Tuning a minibinder against a RimI-like enzyme

The starting design was a helical minibinder of 65 residues, and its target was the ribosomal protein S18 acetylase RimI-like enzyme. All structures were computed, and each effect on binding is a prediction drawn from how the modelled interface was rated, not a measurement.

Target sequence: MRDPVWLMGSVWREGARDTMREMEDDDNARHAPESAAVRGDILIEAARPGDVADIEALVREAYEPYIARIGRPPGPLGEDYAVVVGDGRATVARRNGRIVGLLITALHADHVLIENVAVATSERGTGLGSALLAIADDRARAARVPEVRLYTQEKMTENLAFYPRRGFVETGRRTQDGFARVFFAKRV

Starting design: MTESDRRILEQLKSYAERKGSKSARNLYEYLKASDPGEFKERLRVARYFNMMLEELFRRLMEAAE

A model of the two together, with the target as the first chain:
Amino acid sequence: MRDPVWLMGSVWREGARDTMREMEDDDNARHAPESAAVRGDILIEAARPGDVADIEALVREAYEPYIARIGRPPGPLGEDYAVVVGDGRATVARRNGRIVGLLITALHADHVLIENVAVATSERGTGLGSALLAIADDRARAARVPEVRLYTQEKMTENLAFYPRRGFVETGRRTQDGFARVFFAKRV
Amino acid sequence: MTESDRRILEQLKSYAERKGSKSARNLYEYLKASDPGEFKERLRVARYFNMMLEELFRRLMEAAE
Repeated sequence: MRDPVWLMGSVWREGARDTMREMEDDDNARHAPESAAVRGDILIEAARPGDVADIEALVREAYEPYIARIGRPPGPLGEDYAVVVGDGRATVARRNGRIVGLLITALHADHVLIENVAVATSERGTGLGSALLAIADDRARAARVPEVRLYTQEKMTENLAFYPRRGFVETGRRTQDGFARVFFAKRV
Repeated sequence: MTESDRRILEQLKSYAERKGSKSARNLYEYLKASDPGEFKERLRVARYFNMMLEELFRRLMEAAE
């Protein structure tokens, strides 16, 4: 009986996989990462209850700029992260003890839903976002479900470009809960 | 599907309804959709997805005895 690799803590290093090319064109030009000697490895692991405040801070950093664009807080800003962590749905990436990445997944009958993926501004262009998405793929394979799904708000146009480059295809658009959502799926 | 598998499903469904738990409802649907002979593996995977529900899974496993 094999243990799923996504349950074990892991060390991820920049450029250790074919992820060094994950860059947003404009965002990467604005960040000069510290030298490799200063940054340390990233530890990816299940979130703990003590992480909730830091998760909330990362989510605020990632989503607060979209409030004006959408005209209301995006769904992640209203989420109860104590419940998410308590359900075992949250995975965090740490660098030097700081939470710099978040992945929230939910297992469904025939897919894994990515409920949230967020990367600190300091980690843009490092490939961490793609590494977190790859974990969702691994989870779908371990669960023997055929696909990974997500949705994003239509006005989060950066996401609409990001996900197709990572193998997602748009499957539909609809208004739900007052949000104009774009739905994506990726076969795994 | 064994009688213990059915008990696990019924307890999980009841729990999801009593608590209004979306996570427990998703687990119920995932386990219910298992092919013949697949239930035990799906239960093992579901446990890894939902660490906070470990006490619930312990009780479900006891009810399956």

From the binder's second helix, Ser23 hydrogen-bonded to target Asp87 and Asn26 leaned on target His108. Tyr30 lay against the target's Leu107, His108, Ala109, Ala143 and Val145, and hydrogen-bonded to the Ala143 backbone.

From the third helix, Arg42 hydrogen-bonded to the backbone of target Ala109, while Val45 covered target Ala142 and Ala143. Arg44 and Tyr48 met the target's N-terminal stretch, and Phe49 rested on target Trp6, Leu107 and Arg139. In the following loop, Met52 formed a backbone hydrogen bond with target Gly86 and touched target Asp87.

Round 1. Ser23Glu/Tyr30Phe lowered predicted affinity, and the binder could not be placed reliably. Glutamate brought negative charge to a position facing target Asp87, while phenylalanine lacked the hydroxyl available to bond with target Ala143. Either could explain the decline.

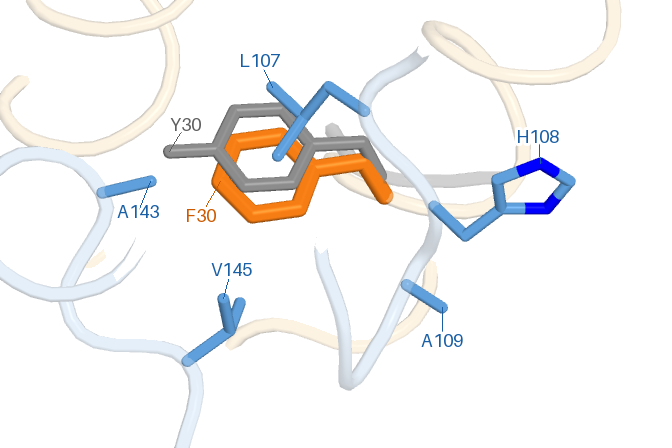
Tyr30Phe near target Leu107, His108 and Ala143, with the old side chain gray, the new one orange and target residues blue. Each close-up shows one of several predicted models, with close polar atoms joined by dashes; a bond that most other predictions lack is treated as absent in the text.

Round 2. Phe49Leu left predicted affinity essentially unchanged. Leucine kept the contact with target Arg139 but gave up Trp6 and Leu107, and binder Arg44 left target Met1. The ring's wider reach apparently added little, and the starting design remained the running best.

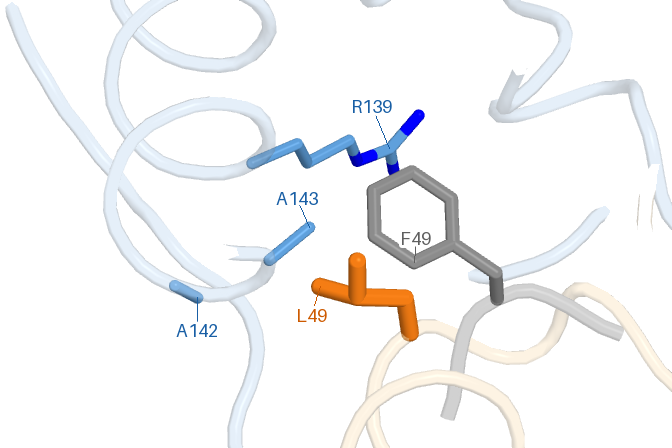
Phe49Leu near target Arg139, Ala142 and Ala143, with the old binder overlaid on the new pose.

Round 3. With Arg42Glu, predicted affinity fell sharply and no dependable pose emerged. Arginine had hydrogen-bonded to the backbone of target Ala109. Glutamate cannot donate such a bond and reverses the charge, and either difference may have mattered.

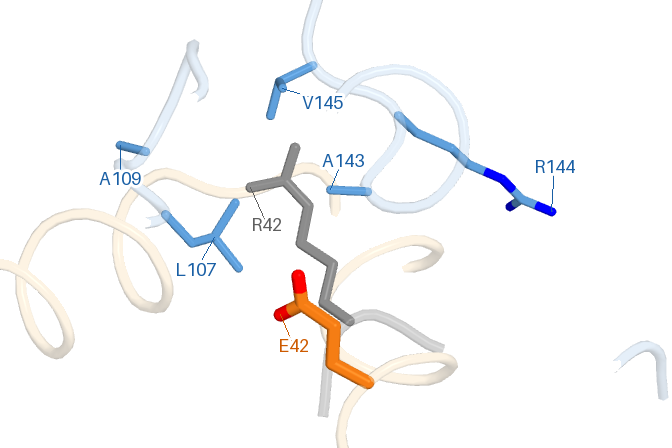
Arg42Glu near target Ala109 and Arg144, overlaid on the earlier pose.

Round 4. Phe49Glu was far inferior by the score, leaving the binding mode uncertain. A carboxylate beside the target's nonpolar Trp6 and Leu107 would probably be costly to strip of water, and nearby Arg139 evidently did not compensate.

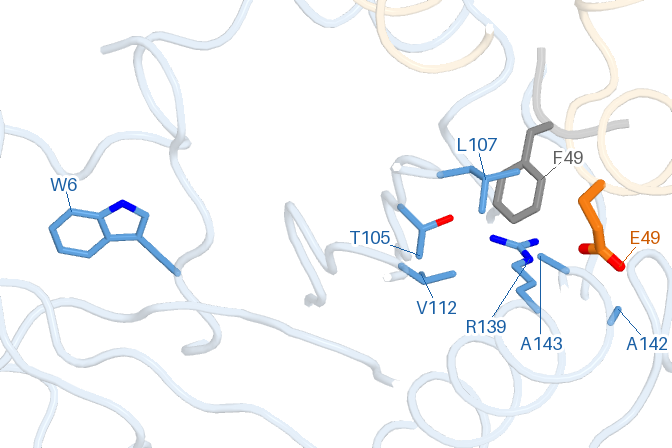
Phe49Glu among target Trp6, Leu107 and Arg139.

Round 5. Met52Gln made no appreciable difference to predicted affinity and was not kept. Glutamine touched target Gly86 without the former backbone hydrogen bond or the Asp87 contact, and binder Tyr48 lost target Trp6. These contacts seemed dispensable in this pose.

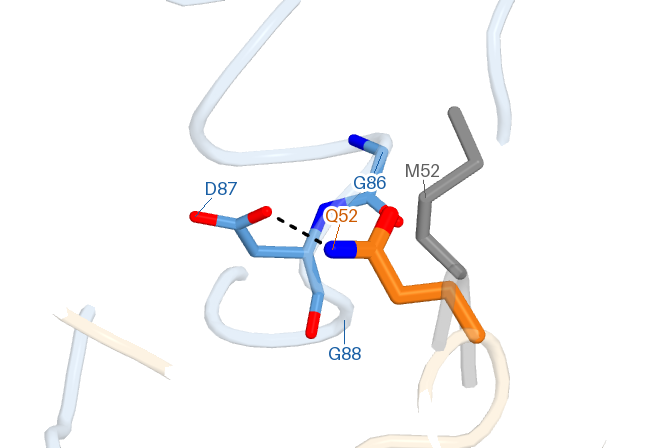
Met52Gln beside target Gly86, Asp87 and Gly88.

Round 6. Ser23Trp/Tyr30His brought a steep fall in predicted affinity, with no trustworthy placement. Tryptophan may have been too bulky beside target Asp87. Histidine, shorter and more polar than tyrosine, may have covered the target's Leu107 and Val145 poorly. The pairing left their effects unresolved.

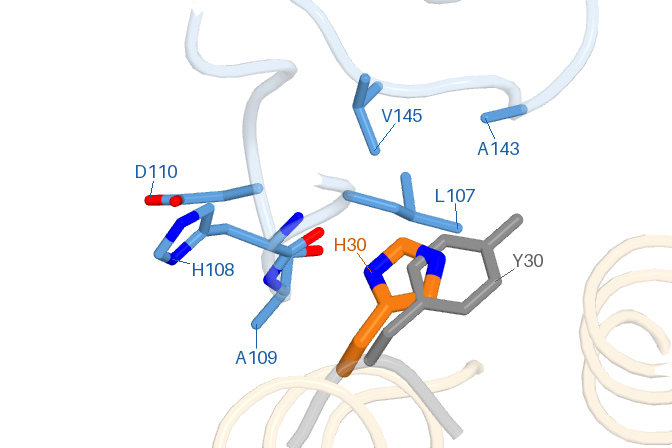
Tyr30His near target Leu107, His108 and Ala143, overlaid on the earlier pose.

Round 7. After Asn26Leu/Asn50Thr, predicted affinity dropped heavily and the pose became unreliable. Asn26 had rested on target His108, while loop residue Asn50 only grazed target Asp87 and Gly88. Both amides were removed, but those modest contacts did not explain so large a fall.

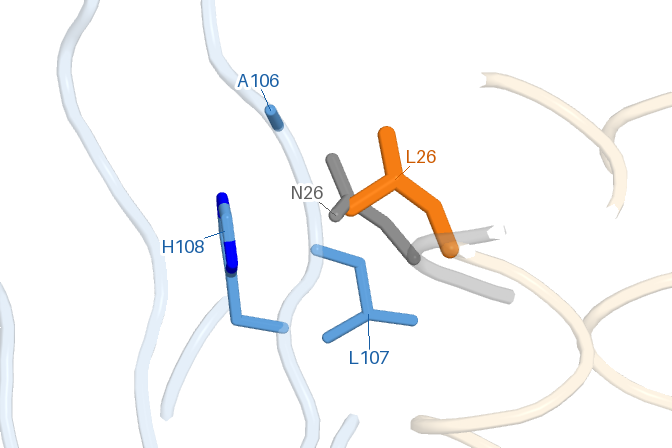
Asn26Leu near target Leu107 and His108, overlaid on the earlier pose.

Round 8. Phe49Ser scored about level with the running best and was set aside. Serine only brushed target Leu107, Arg139 and Ala143, and binder Arg44 and Tyr48 lost contacts with the target's N-terminus. Binder Ser21 and the Lys22 backbone gained hydrogen bonds to target Asp87, perhaps offsetting the losses, although Lys22 also approached the like-charged target Arg89.

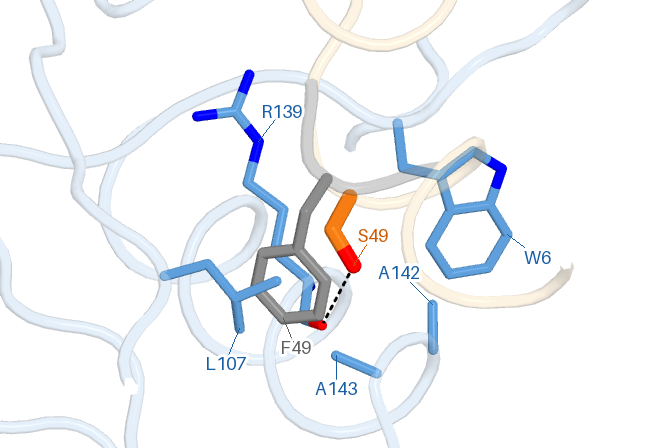
Phe49Ser near target Trp6, Leu107 and Arg139, with the old binder overlaid on the new pose.

Round 9. Arg44Leu/Asn50Lys proved inferior by the score, and the model settled on no convincing arrangement. The first swap removed the arginine lying against target Met1. The second put a long, positive side chain by target Asp87 and Gly88, with no evident benefit from the nearby acid. Neither could be blamed alone.

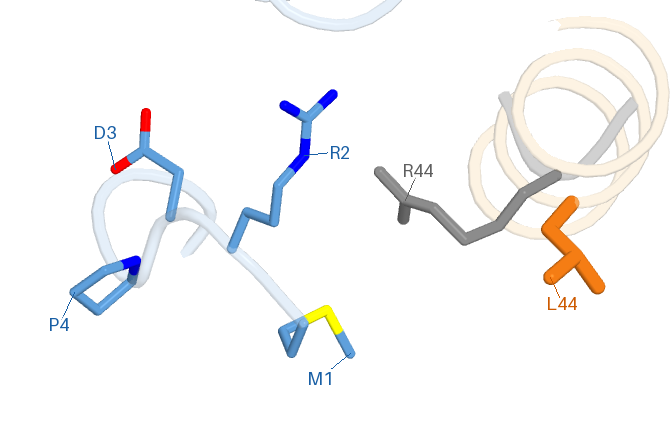
Arg44Leu beside target Met1, Arg2, Asp3 and Pro4.

Round 10. Predicted affinity fell with Phe49Tyr/Asn50Asp, again without a secure pose. Tyrosine added a hydroxyl to the ring facing target Trp6 and Leu107, while aspartate placed negative charge near target Asp87. Repulsion between the acids was a plausible but unproven cause.

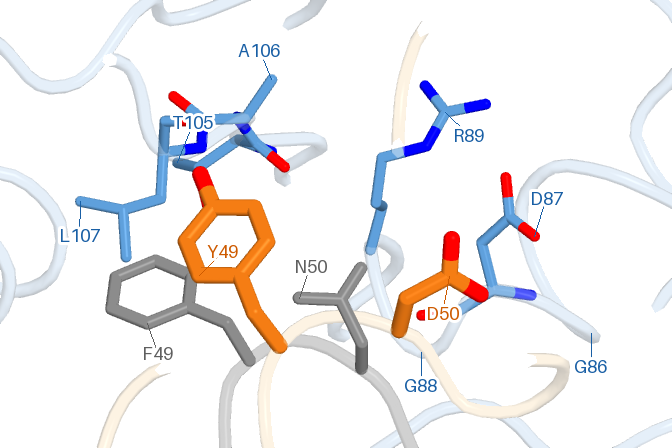
Phe49Tyr/Asn50Asp near target Asp87, Gly88 and Leu107, overlaid on the earlier pose.

Round 11. Leu27Ile/Ser34Ala raised predicted affinity and became the running best. Neither original residue had held a lasting target contact. Ile27, in the second helix, now skimmed target Leu107, while Ala34 stayed clear in its loop and binder Tyr48 lost target Trp6. The contacts hardly explained the gain, which may have arisen within the binder's fold.

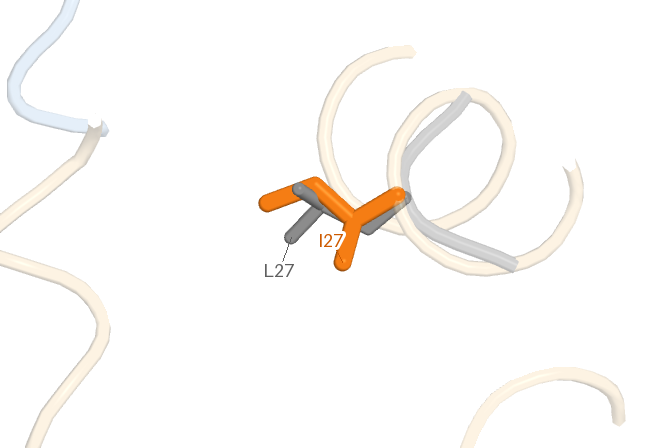
Leu27Ile, with no target residue near enough to draw.

Round 12. Phe49Tyr/Leu53Asn was superior by the score, and both swaps were carried forward. The binder shifted. Tyr49 traded target Trp6, Leu107 and Val112 for Ala142, and added a backbone hydrogen bond to its existing partner Arg139. Where Leu53 had only grazed target Asp87, Asn53 sat against it and hydrogen-bonded to the Gly86 backbone.

Binder Asn50 gained hydrogen bonds to target Thr91 and the Ala90 backbone, and binder Met51 reached target Leu107. Meanwhile, binder Arg42 lost its bond to target Ala109, and binder Tyr48 lost target Asp3 and Leu7. The new polar network probably outweighed these losses, though neither swap was isolated. Tyrosine's tolerance here also cast more suspicion on Asp50 in round 10.

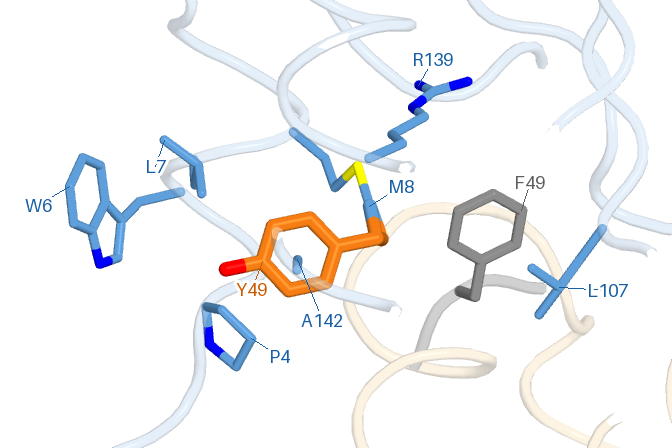
Phe49Tyr near target Trp6, Leu107, Arg139 and Ala142.

Round 13. Ser23Arg/Asn53Leu sent predicted affinity sharply down. Position 23 went from touching target Asp87 to pressing against Arg89, bringing positive charges together. Leucine could not replace the hydrogen bonding of Asn53 and lost steady contact. The pose shifted, and the hydrogen bonds of binder Tyr49 and Asn50 disappeared. Repulsion and loss of the loop's anchor may both have contributed.

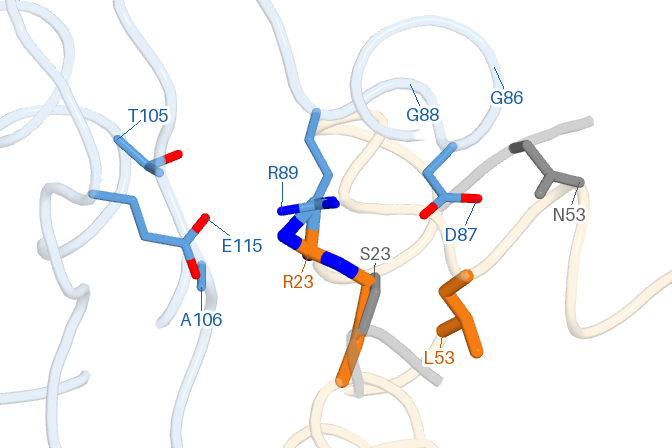
Ser23Arg/Asn53Leu near target Gly86, Asp87 and Arg89.

Round 14. Arg44Thr/Asn53Gln was inferior by the score. Arg44 had by then lost steady target contact, whereas threonine reached target His31, and binder Glu41 gained a salt bridge with target Arg144. However, Gln53 merely brushed target Asp87 and missed the Gly86 bond, and the shifted pose lacked the Tyr49 and Asn50 hydrogen bonds. Glutamine's extra carbon may have put its amide out of register.

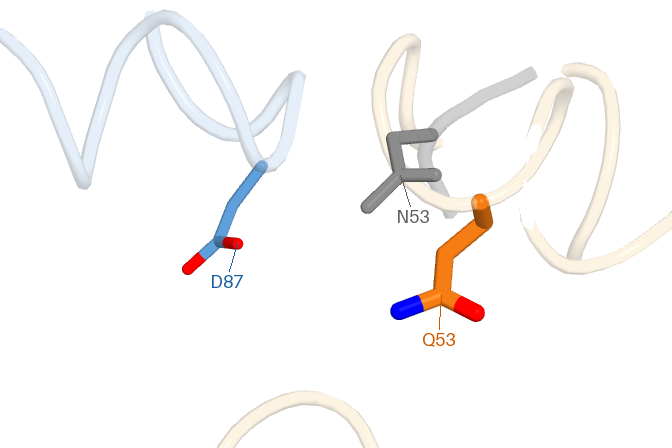
Asn53Gln beside target Asp87, with the old binder overlaid on the new pose.

Round 15. Arg44Lys/Val45Leu caused a large fall in predicted affinity. Lysine, like arginine, made no lasting target contact. Leucine kept valine's contacts with target Ala142 and Ala143 and added Arg144, yet the hydrogen bonds of binder Tyr49 and Asn50 vanished. The larger side chain may have propped the helix away from the flat alanine patch, although it was not tested alone.

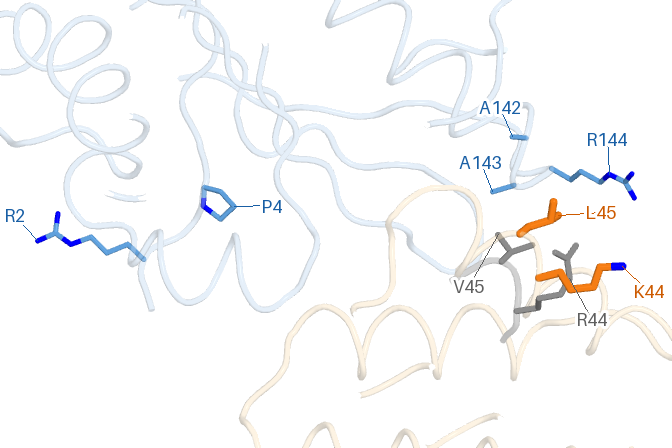
Arg44Lys/Val45Leu near target Ala142, Ala143 and Arg144.

Round 16. With Phe39Val, predicted affinity rose greatly, and the swap was kept. Neither residue at this third-helix position touched the target steadily, so the contacts offered no explanation. The smaller side chain might have let the binder's helices settle into a more suitable arrangement.

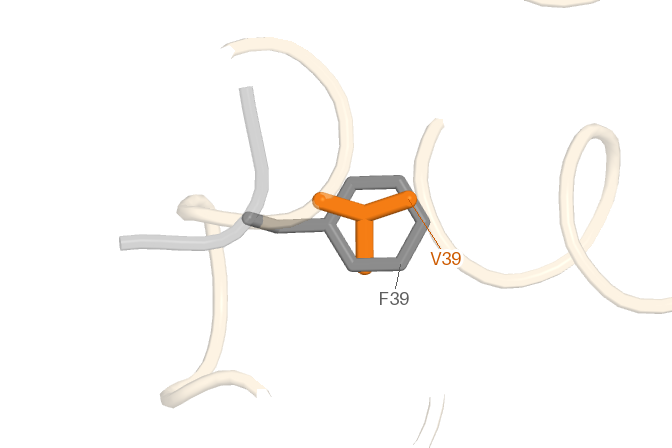
Phe39Val, with the old binder overlaid on the new pose and no target residue near enough to draw.

The round 16 design was the best overall. It carried Leu27Ile/Ser34Ala/Phe39Val/Phe49Tyr/Leu53Asn, had a confidently modelled interface and was far superior to the start by the score.

Final design: MTESDRRILEQLKSYAERKGSKSARNIYEYLKAADPGEVKERLRVARYYNMMNEELFRRLMEAAE

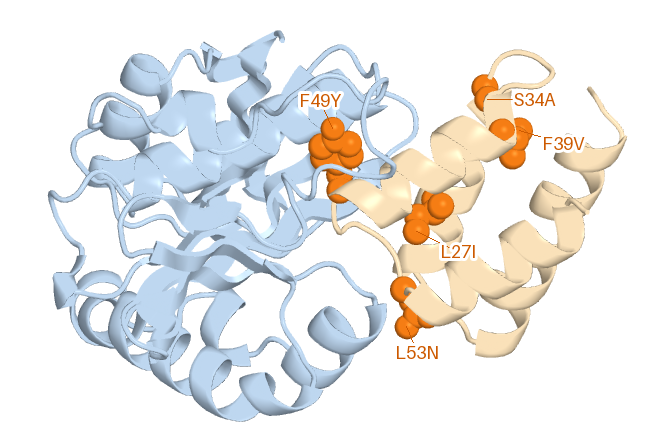
The final complex, with the target pale blue, the binder pale orange and side chains that differ from the start as orange spheres.

The predictions favored a binder that combined close packing with a hydrogen-bonded loop. Tyrosine at position 30 covered the target's Leu107 to Ala109, Ala143 and Val145, and compact valine at 45 suited target Ala142 and Ala143. In the final pose, Tyr48 lay on target His31 and Pro33, while Tyr49 met target Glu34, Arg139 and Ala142. Position 49 had also tolerated leucine and serine in the starting design.

In the loop, the predictions favored short, neutral amides, with Asn50 bonding to target Thr91 and Asn53 to target Gly86 and Asp87. Between them, Met51 and Met52 bonded through their backbones to target Gly88. Small Ser23 fitted beside target Asp87. Away from the main contacts, Val39 was preferred, as was the pairing of Ile27 with Ala34.

The clearest swaps to avoid were those to glutamate at 42 or 49, both tested in the starting design. Bulky or charged residues at 23, a larger side chain at 45, and replacements for Asn26, Tyr30, Asn50 or Asn53 also accompanied lower predicted affinity, though only in paired swaps.